# Antibody Fv designs against a Chloroflexota DUF1059 protein

The starting design was an antibody Fv modelled against a DUF1059 domain-containing protein from Chloroflexota, with its heavy chain mostly on the target's helices and loops and its light chain mostly on the strands. Nothing was measured in the lab: structures and outcomes alike were computed predictions.

Target sequence (possibly one domain of the protein): MLIRYSCKDMGLTCQFFVKGVTLEEVTKMAFDHVMEKHQDQFNNIQTEAEIERMQQALARSTRVVPG

Starting design: VH: EVQLVESGGGLVQPGGSLRLSCAASGFTLSDYKMNWVRQAPGKGLEWVGEIFDNGFFETTHYAESVKGRFTISRDDSKNSLYLQMNSLKTEDTAVYYCARDGWIYDLETGEVINENPWGQGTTVTVSS VL: DIVMTQTPLSLSVTPGQPASISCKSSQSLVSDDGITYLNWVLQKPGQSPQRLIYEASNRDSGVPDRFSGSGSGTDFTLKISRVEAEDVGVYYCMQDRDGWTFGQGTKLEIK

H: and L: mark the binder's heavy and light chains, each numbered sequentially; target residues have no prefix. CDR-H2 covered a hydrophobic patch, with H:F56 against F42, I45, R53, M54 and A57. CDR-H3 lay across L23, Q56, A59 and R63, while CDR-L1 met R4, F17 and V65. Each design was made from the parent sequence, meaning the best one up to that point.

## 1. H:I104L + L:I35V

H:I104 in CDR-H3 grazed R60, and L:I35 in CDR-L1 rested on R63 and V65. The pair was predicted to be neutral and was not kept. Both replacements made the same contacts as before, suggesting tolerance for small aliphatic changes.

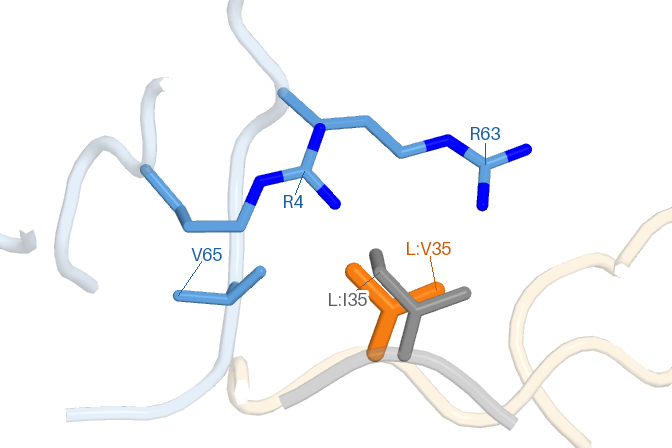
L:I35V is shown by R4, R63 and V65, with the old side chain gray, the new one orange and target residues blue. These views use one predicted model apiece and draw its polar contacts as dashes; a bond that most other predictions lack is treated as absent in the text.

## 2. H:W103S + L:D33M

H:W103 in CDR-H3 lay against R63, while L:D33 in CDR-L1 touched F17 and formed a salt bridge with R4. Predicted affinity decreased sharply. The complex could not be modelled reliably, so the new contacts were unknown; losing the ring, the charge or both may have been responsible.

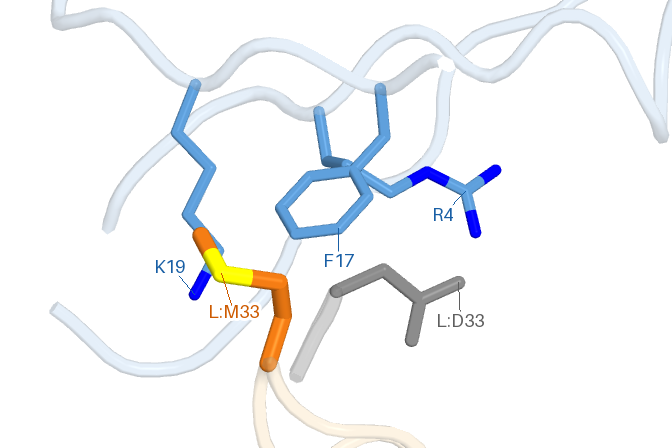
L:D33M is overlaid on the parent's pose, near R4, F17 and K19.

## 3. H:V112W + L:G99N

H:V112 in CDR-H3 only brushed V64, and L:G99 in CDR-L3 had no consistent contact. Predicted binding was stronger, and both mutations entered the parent sequence. The tryptophan reached I3, R63 and V64 and hydrogen-bonded to T62, including its backbone, while H:L107 gained contact with R60. L:N99 remained unengaged, so the large indole probably supplied the gain, though it was not tested alone.

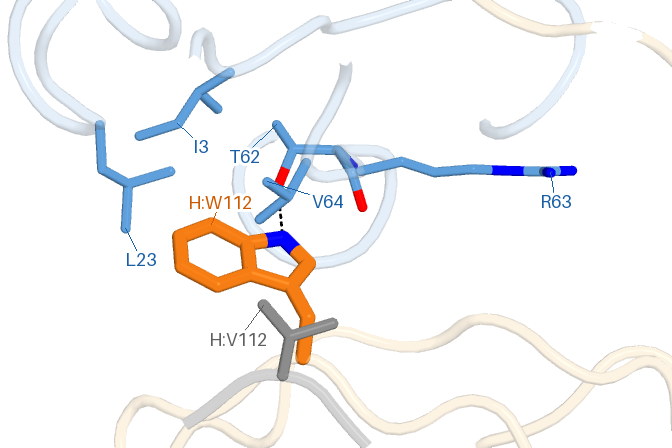
H:V112W is shown among I3, L23, T62, R63 and V64.

## 4. H:L107I + H:W112I

In CDR-H3, H:L107 touched Q56 and R60, and H:W112 spanned I3 and T62 to V64. The combination was predicted to be deleterious. H:I107 traded R60 for A59, which H:Y105 lost, and H:I112 retained only V64. Isoleucine lacks the indole's reach and hydrogen-bond donor, a likely part of the cost.

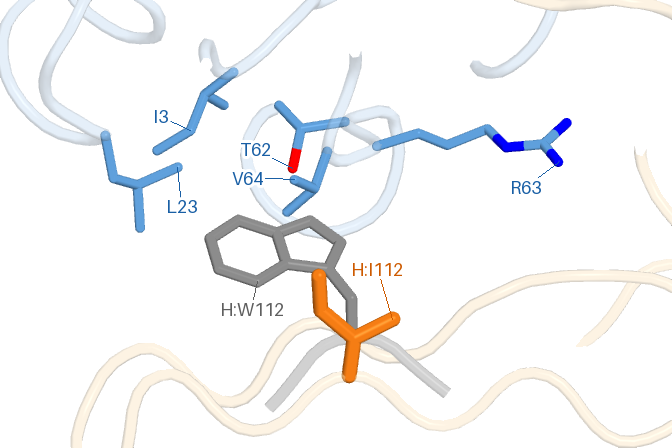
H:W112I appears beside I3, T62, R63 and V64.

## 5. H:G55A + L:I35V

H:G55 in CDR-H2 skimmed R53, and L:I35 sat on R63 and V65. Predicted affinity was essentially unchanged, and the parent sequence stood. H:A55 made a backbone hydrogen bond to R53 and the valine kept both neighbours, so there was apparently room for the alanine's methyl group.

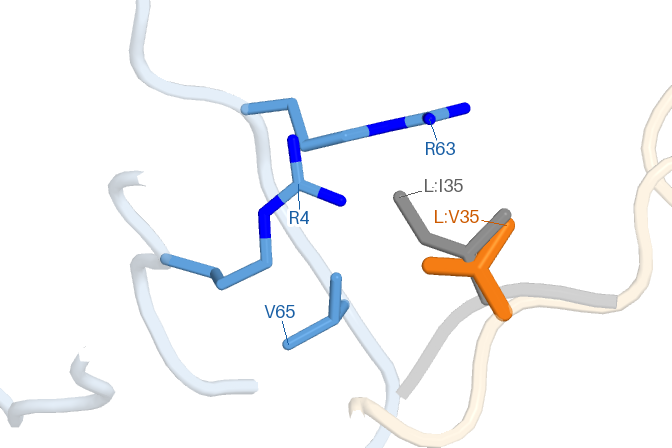
L:I35V is drawn with R4, R63 and V65.

## 6. H:D31L + H:I104L

H:D31 in CDR-H1 formed a salt bridge with R60, which H:I104 scarcely reached. Predicted affinity increased, and both mutations were carried forward. Both leucines lay against R60, and H:Y105 gained a backbone-to-backbone hydrogen bond with it. Covering the arginine's aliphatic stem may have been worth more than pairing its charge. H:I104L had been part of a neutral pair in design 1, which pointed to H:D31L or the combination.

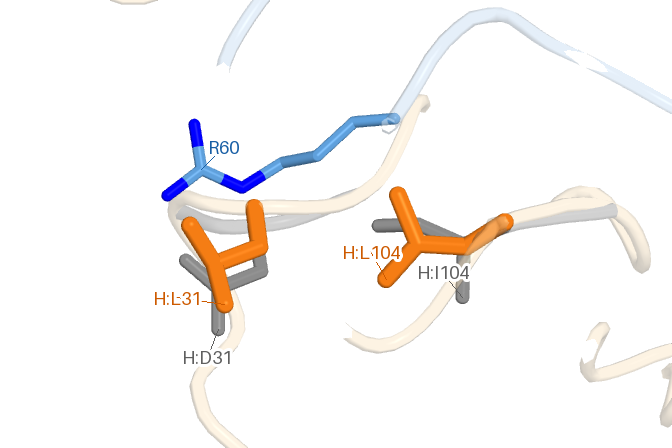
H:D31L and H:I104L are shown with R60.

## 7. L:D33V + L:I35W

L:D33 paired with R4 and touched F17, while L:I35 contacted R4, R63 and V65. Predicted binding was much weaker. The valine kept the packing without the salt bridge, and the tryptophan held only V65. Together with design 2, this suggested that R4 needed an acidic partner, although the added bulk may also have hurt.

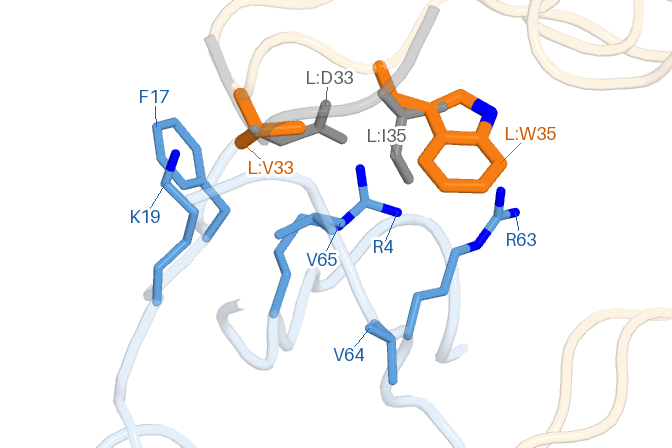
L:D33V and L:I35W appear near R4, F17, R63 and V65.

## 8. H:W103F + L:R97L

H:W103 leaned on R63, and L:R97 in CDR-L3 made a backbone hydrogen bond to K8. The result was predicted to be neutral, and neither mutation was retained. Phenylalanine still covered R63, so a smaller ring seemed sufficient. L:L97 hardly touched K8, at no evident net cost.

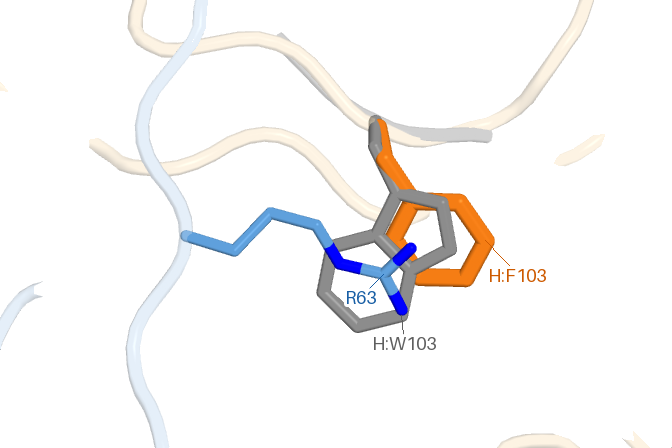
H:W103F is shown next to R63.

## 9. H:W103R + L:D32Y

H:W103 covered R63, while L:D32 in CDR-L1 touched F17 and made a backbone hydrogen bond to K19. A large decrease in predicted affinity followed. H:R103 bonded to the V64 backbone but brought positive charge close to R63, a plausible source of repulsion. L:Y32 met Q15 and F17 but lost the K19 bond, which may have added to the cost.

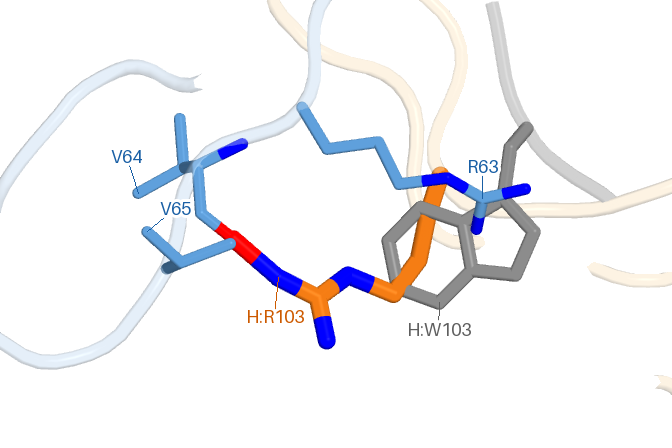
H:W103R is drawn with R63, V64 and V65.

## 10. L:E55R + L:R97D

L:E55 in CDR-L2 had paired with R63 in the starting design but had no stable contact in this parent; L:R97 made its backbone bond to K8. The charge reversals were predicted to be strongly deleterious. L:D97 gained a salt bridge with K8 and L:R55 bonded to the V64 backbone, but R60 lost its H:L31 packing and H:Y105 backbone bond. An arginine near R63 may again have been unfavorable.

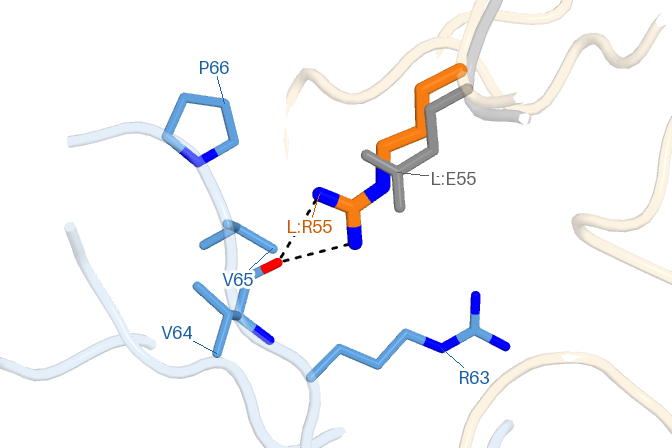
L:E55R appears alongside R63, V64, V65 and P66.

## 11. H:F52N + L:G34R

H:F52 in CDR-H2 rested on M10, and L:G34 in CDR-L1 lightly touched K19, V65 and P66. Predicted binding was weaker. The asparagine merely grazed D9, and the arginine K19. Loss of hydrophobic cover over M10 was a likely cause, though replacing glycine could also have strained CDR-L1.

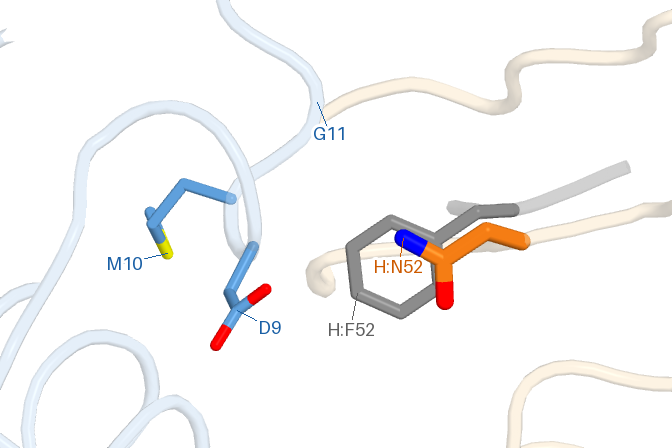
H:F52N is shown by D9, M10 and G11.

## 12. L:D32N + L:I35V

L:D32 engaged F17 and K19, and L:I35 lay against R4, R63 and V65. Predicted affinity stayed about level, leaving the parent sequence in place. The asparagine preserved the backbone bond to K19, and the valine kept only R63. The charge of L:D32 therefore appeared dispensable.

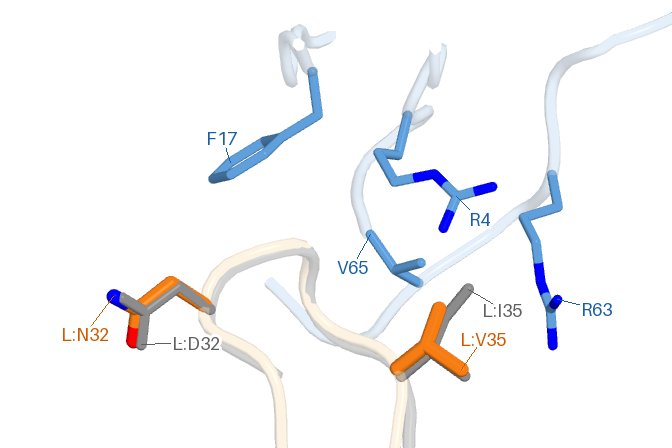
L:D32N and L:I35V are drawn with R4, F17, R63 and V65.

## 13. H:T109G + H:W112I

H:T109 in CDR-H3 had no lasting contact, whereas H:W112 engaged I3, T62, R63 and V64. Predicted affinity decreased. Isoleucine again reached only V64, and H:Y105 lost its hold on A59 and R60. H:G109 stayed off the target, so the parallel with design 4 implicated the missing tryptophan.

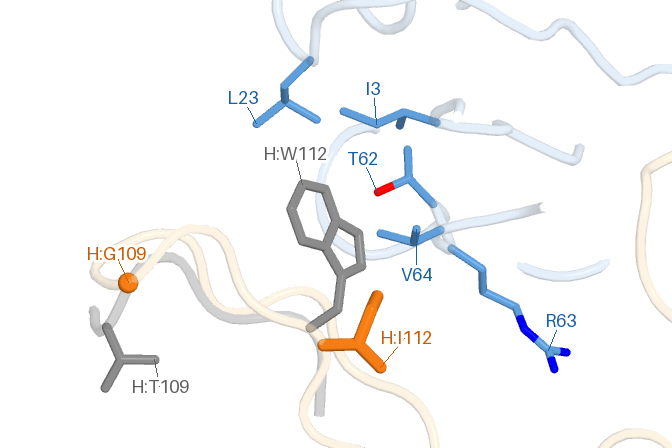
H:T109G and H:W112I appear with I3, T62, R63 and V64.

## 14. H:N54M + H:F57W

In CDR-H2, H:N54 touched M10 and hydrogen-bonded to its backbone, while H:F57 fitted against L12, Q41 and F42. This design had weaker predicted binding. Methionine kept the M10 packing without the bond, and tryptophan only skimmed Q41 and F42. Either the missing amide or an oversized ring could explain the loss.

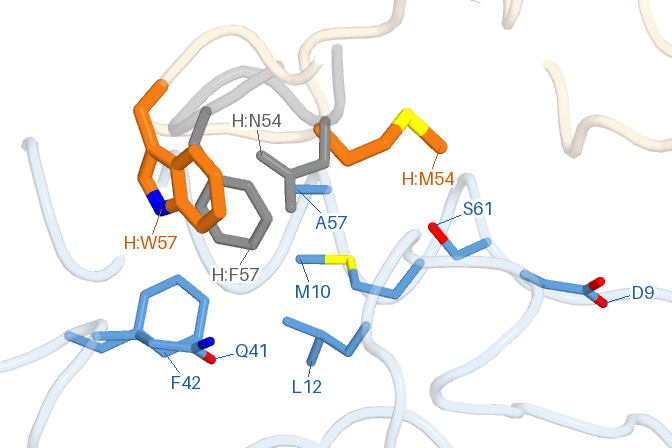
H:N54M and H:F57W are shown near M10, L12, Q41 and F42.

## 15. H:L104Y + H:Y105Q

H:L104 lay on R60, while its CDR-H3 neighbour H:Y105 covered L23, A59 and R60 and bonded to the R60 backbone. The pair was predicted to be deleterious. H:Y104 found no consistent partner, and H:Q105 made only glancing contacts, without the bond. The loop seemed to have lost its close fit around R60.

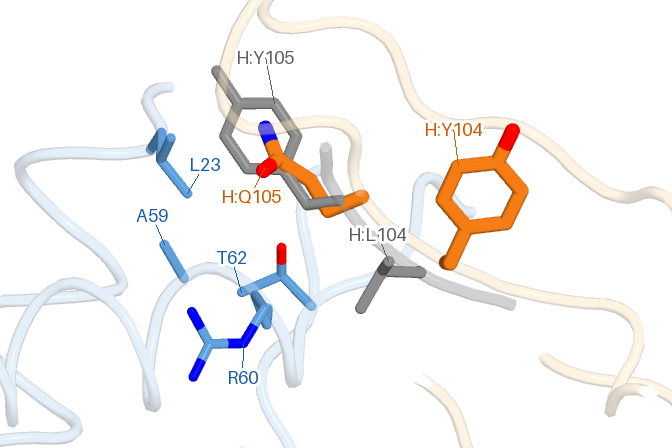
H:L104Y and H:Y105Q are drawn with L23, A59, R60 and T62.

## 16. H:N54D + H:Y105R

H:N54 bonded to the M10 backbone, and H:Y105 sat over L23, A59 and R60. Predicted affinity decreased steeply. Aspartate still touched M10 but lost the bond, probably because it lacks the amide donor. Arginine reproduced the tyrosine's contacts, though H:L31 came off R60. Positive charge beside R60 may have contributed, but the two mutations were not separated.

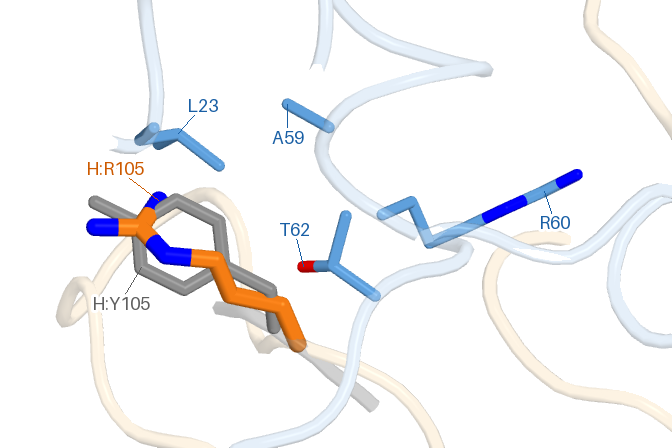
H:Y105R appears among L23, A59, R60 and T62.

## 17. H:F57Y + L:D32I

H:F57 contacted L12, Q41 and F42, while L:D32 touched F17 and bonded to K19. Predicted binding weakened. Tyrosine kept the same neighbours, so its contacts did not explain the result. Isoleucine kept F17 but lost the K19 backbone bond, perhaps because this loop position suited a small polar residue.

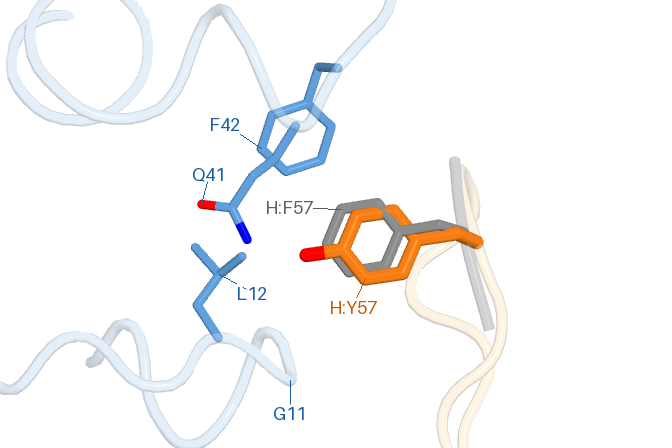
H:F57Y is shown with G11, L12, Q41 and F42.

## 18. H:G102P + H:W103Y

H:G102 in CDR-H3 made no regular contact, and H:W103 rested on R63. The pair was predicted to be beneficial, and both mutations were kept. Tyrosine maintained the packing and added a hydrogen bond to R63, which phenylalanine had not made in design 8. Proline stayed clear of the target but may have stiffened the loop, so either could have contributed.

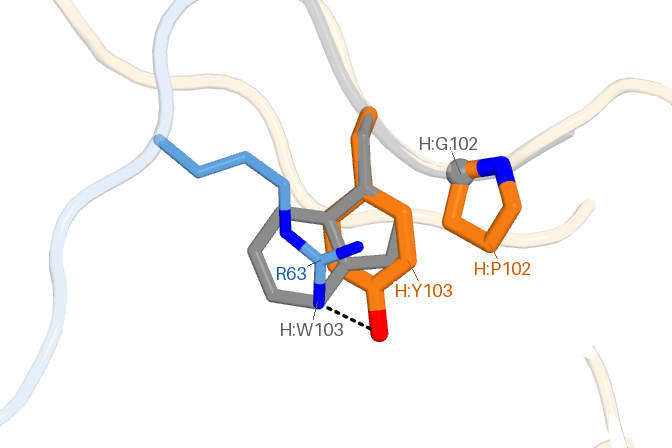
H:G102P and H:W103Y are drawn with R63.

## The final design

Design 18 was the best overall, with a confidently modelled interface and far stronger predicted binding than the start. It carried H:D31L + H:G102P + H:W103Y + H:I104L + H:V112W + L:G99N.

Final sequence: VH: EVQLVESGGGLVQPGGSLRLSCAASGFTLSLYKMNWVRQAPGKGLEWVGEIFDNGFFETTHYAESVKGRFTISRDDSKNSLYLQMNSLKTEDTAVYYCARDPYLYDLETGEWINENPWGQGTTVTVSS VL: DIVMTQTPLSLSVTPGQPASISCKSSQSLVSDDGITYLNWVLQKPGQSPQRLIYEASNRDSGVPDRFSGSGSGTDFTLKISRVEAEDVGVYYCMQDRDNWTFGQGTKLEIK

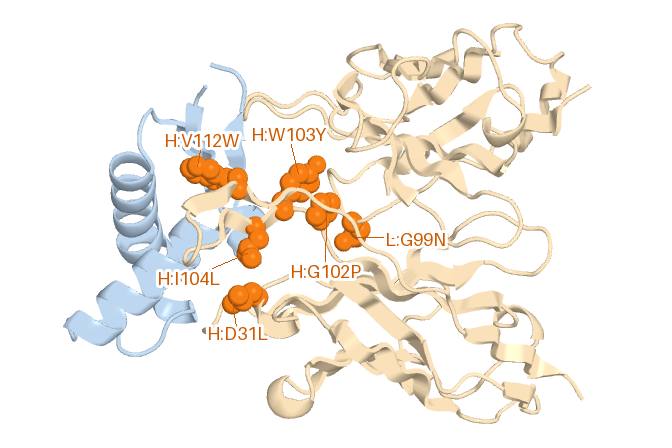
The whole final complex is shown with the target pale blue, the binder pale orange and side chains that differ from the start as orange spheres.

## What the target wanted from a binder

Mutations came in pairs, so preferences at single positions were inferred. The predictions favored uncharged packing around R60 and R63: leucines at H:31, H:104 and H:107, tyrosine at H:105, and an aromatic ring at H:103, best as tyrosine following H:P102. They also favored tryptophan at H:112 for its reach to I3 and bonding to T62.

On the hydrophobic patch, they favored keeping H:F52, H:F57 and the amide of H:N54; H:F56 packed there too but was never varied. In CDR-L1, they favored an acid at L:33 for R4, a small polar residue at L:32, and isoleucine or valine at L:35.

The largest predicted losses came in designs that removed the L:D33 charge or placed arginine near R60 or R63, at H:103, H:105 or L:55. These were the main changes to avoid, followed by smaller side chains at H:52 or H:112 and larger ones at H:57 or L:35.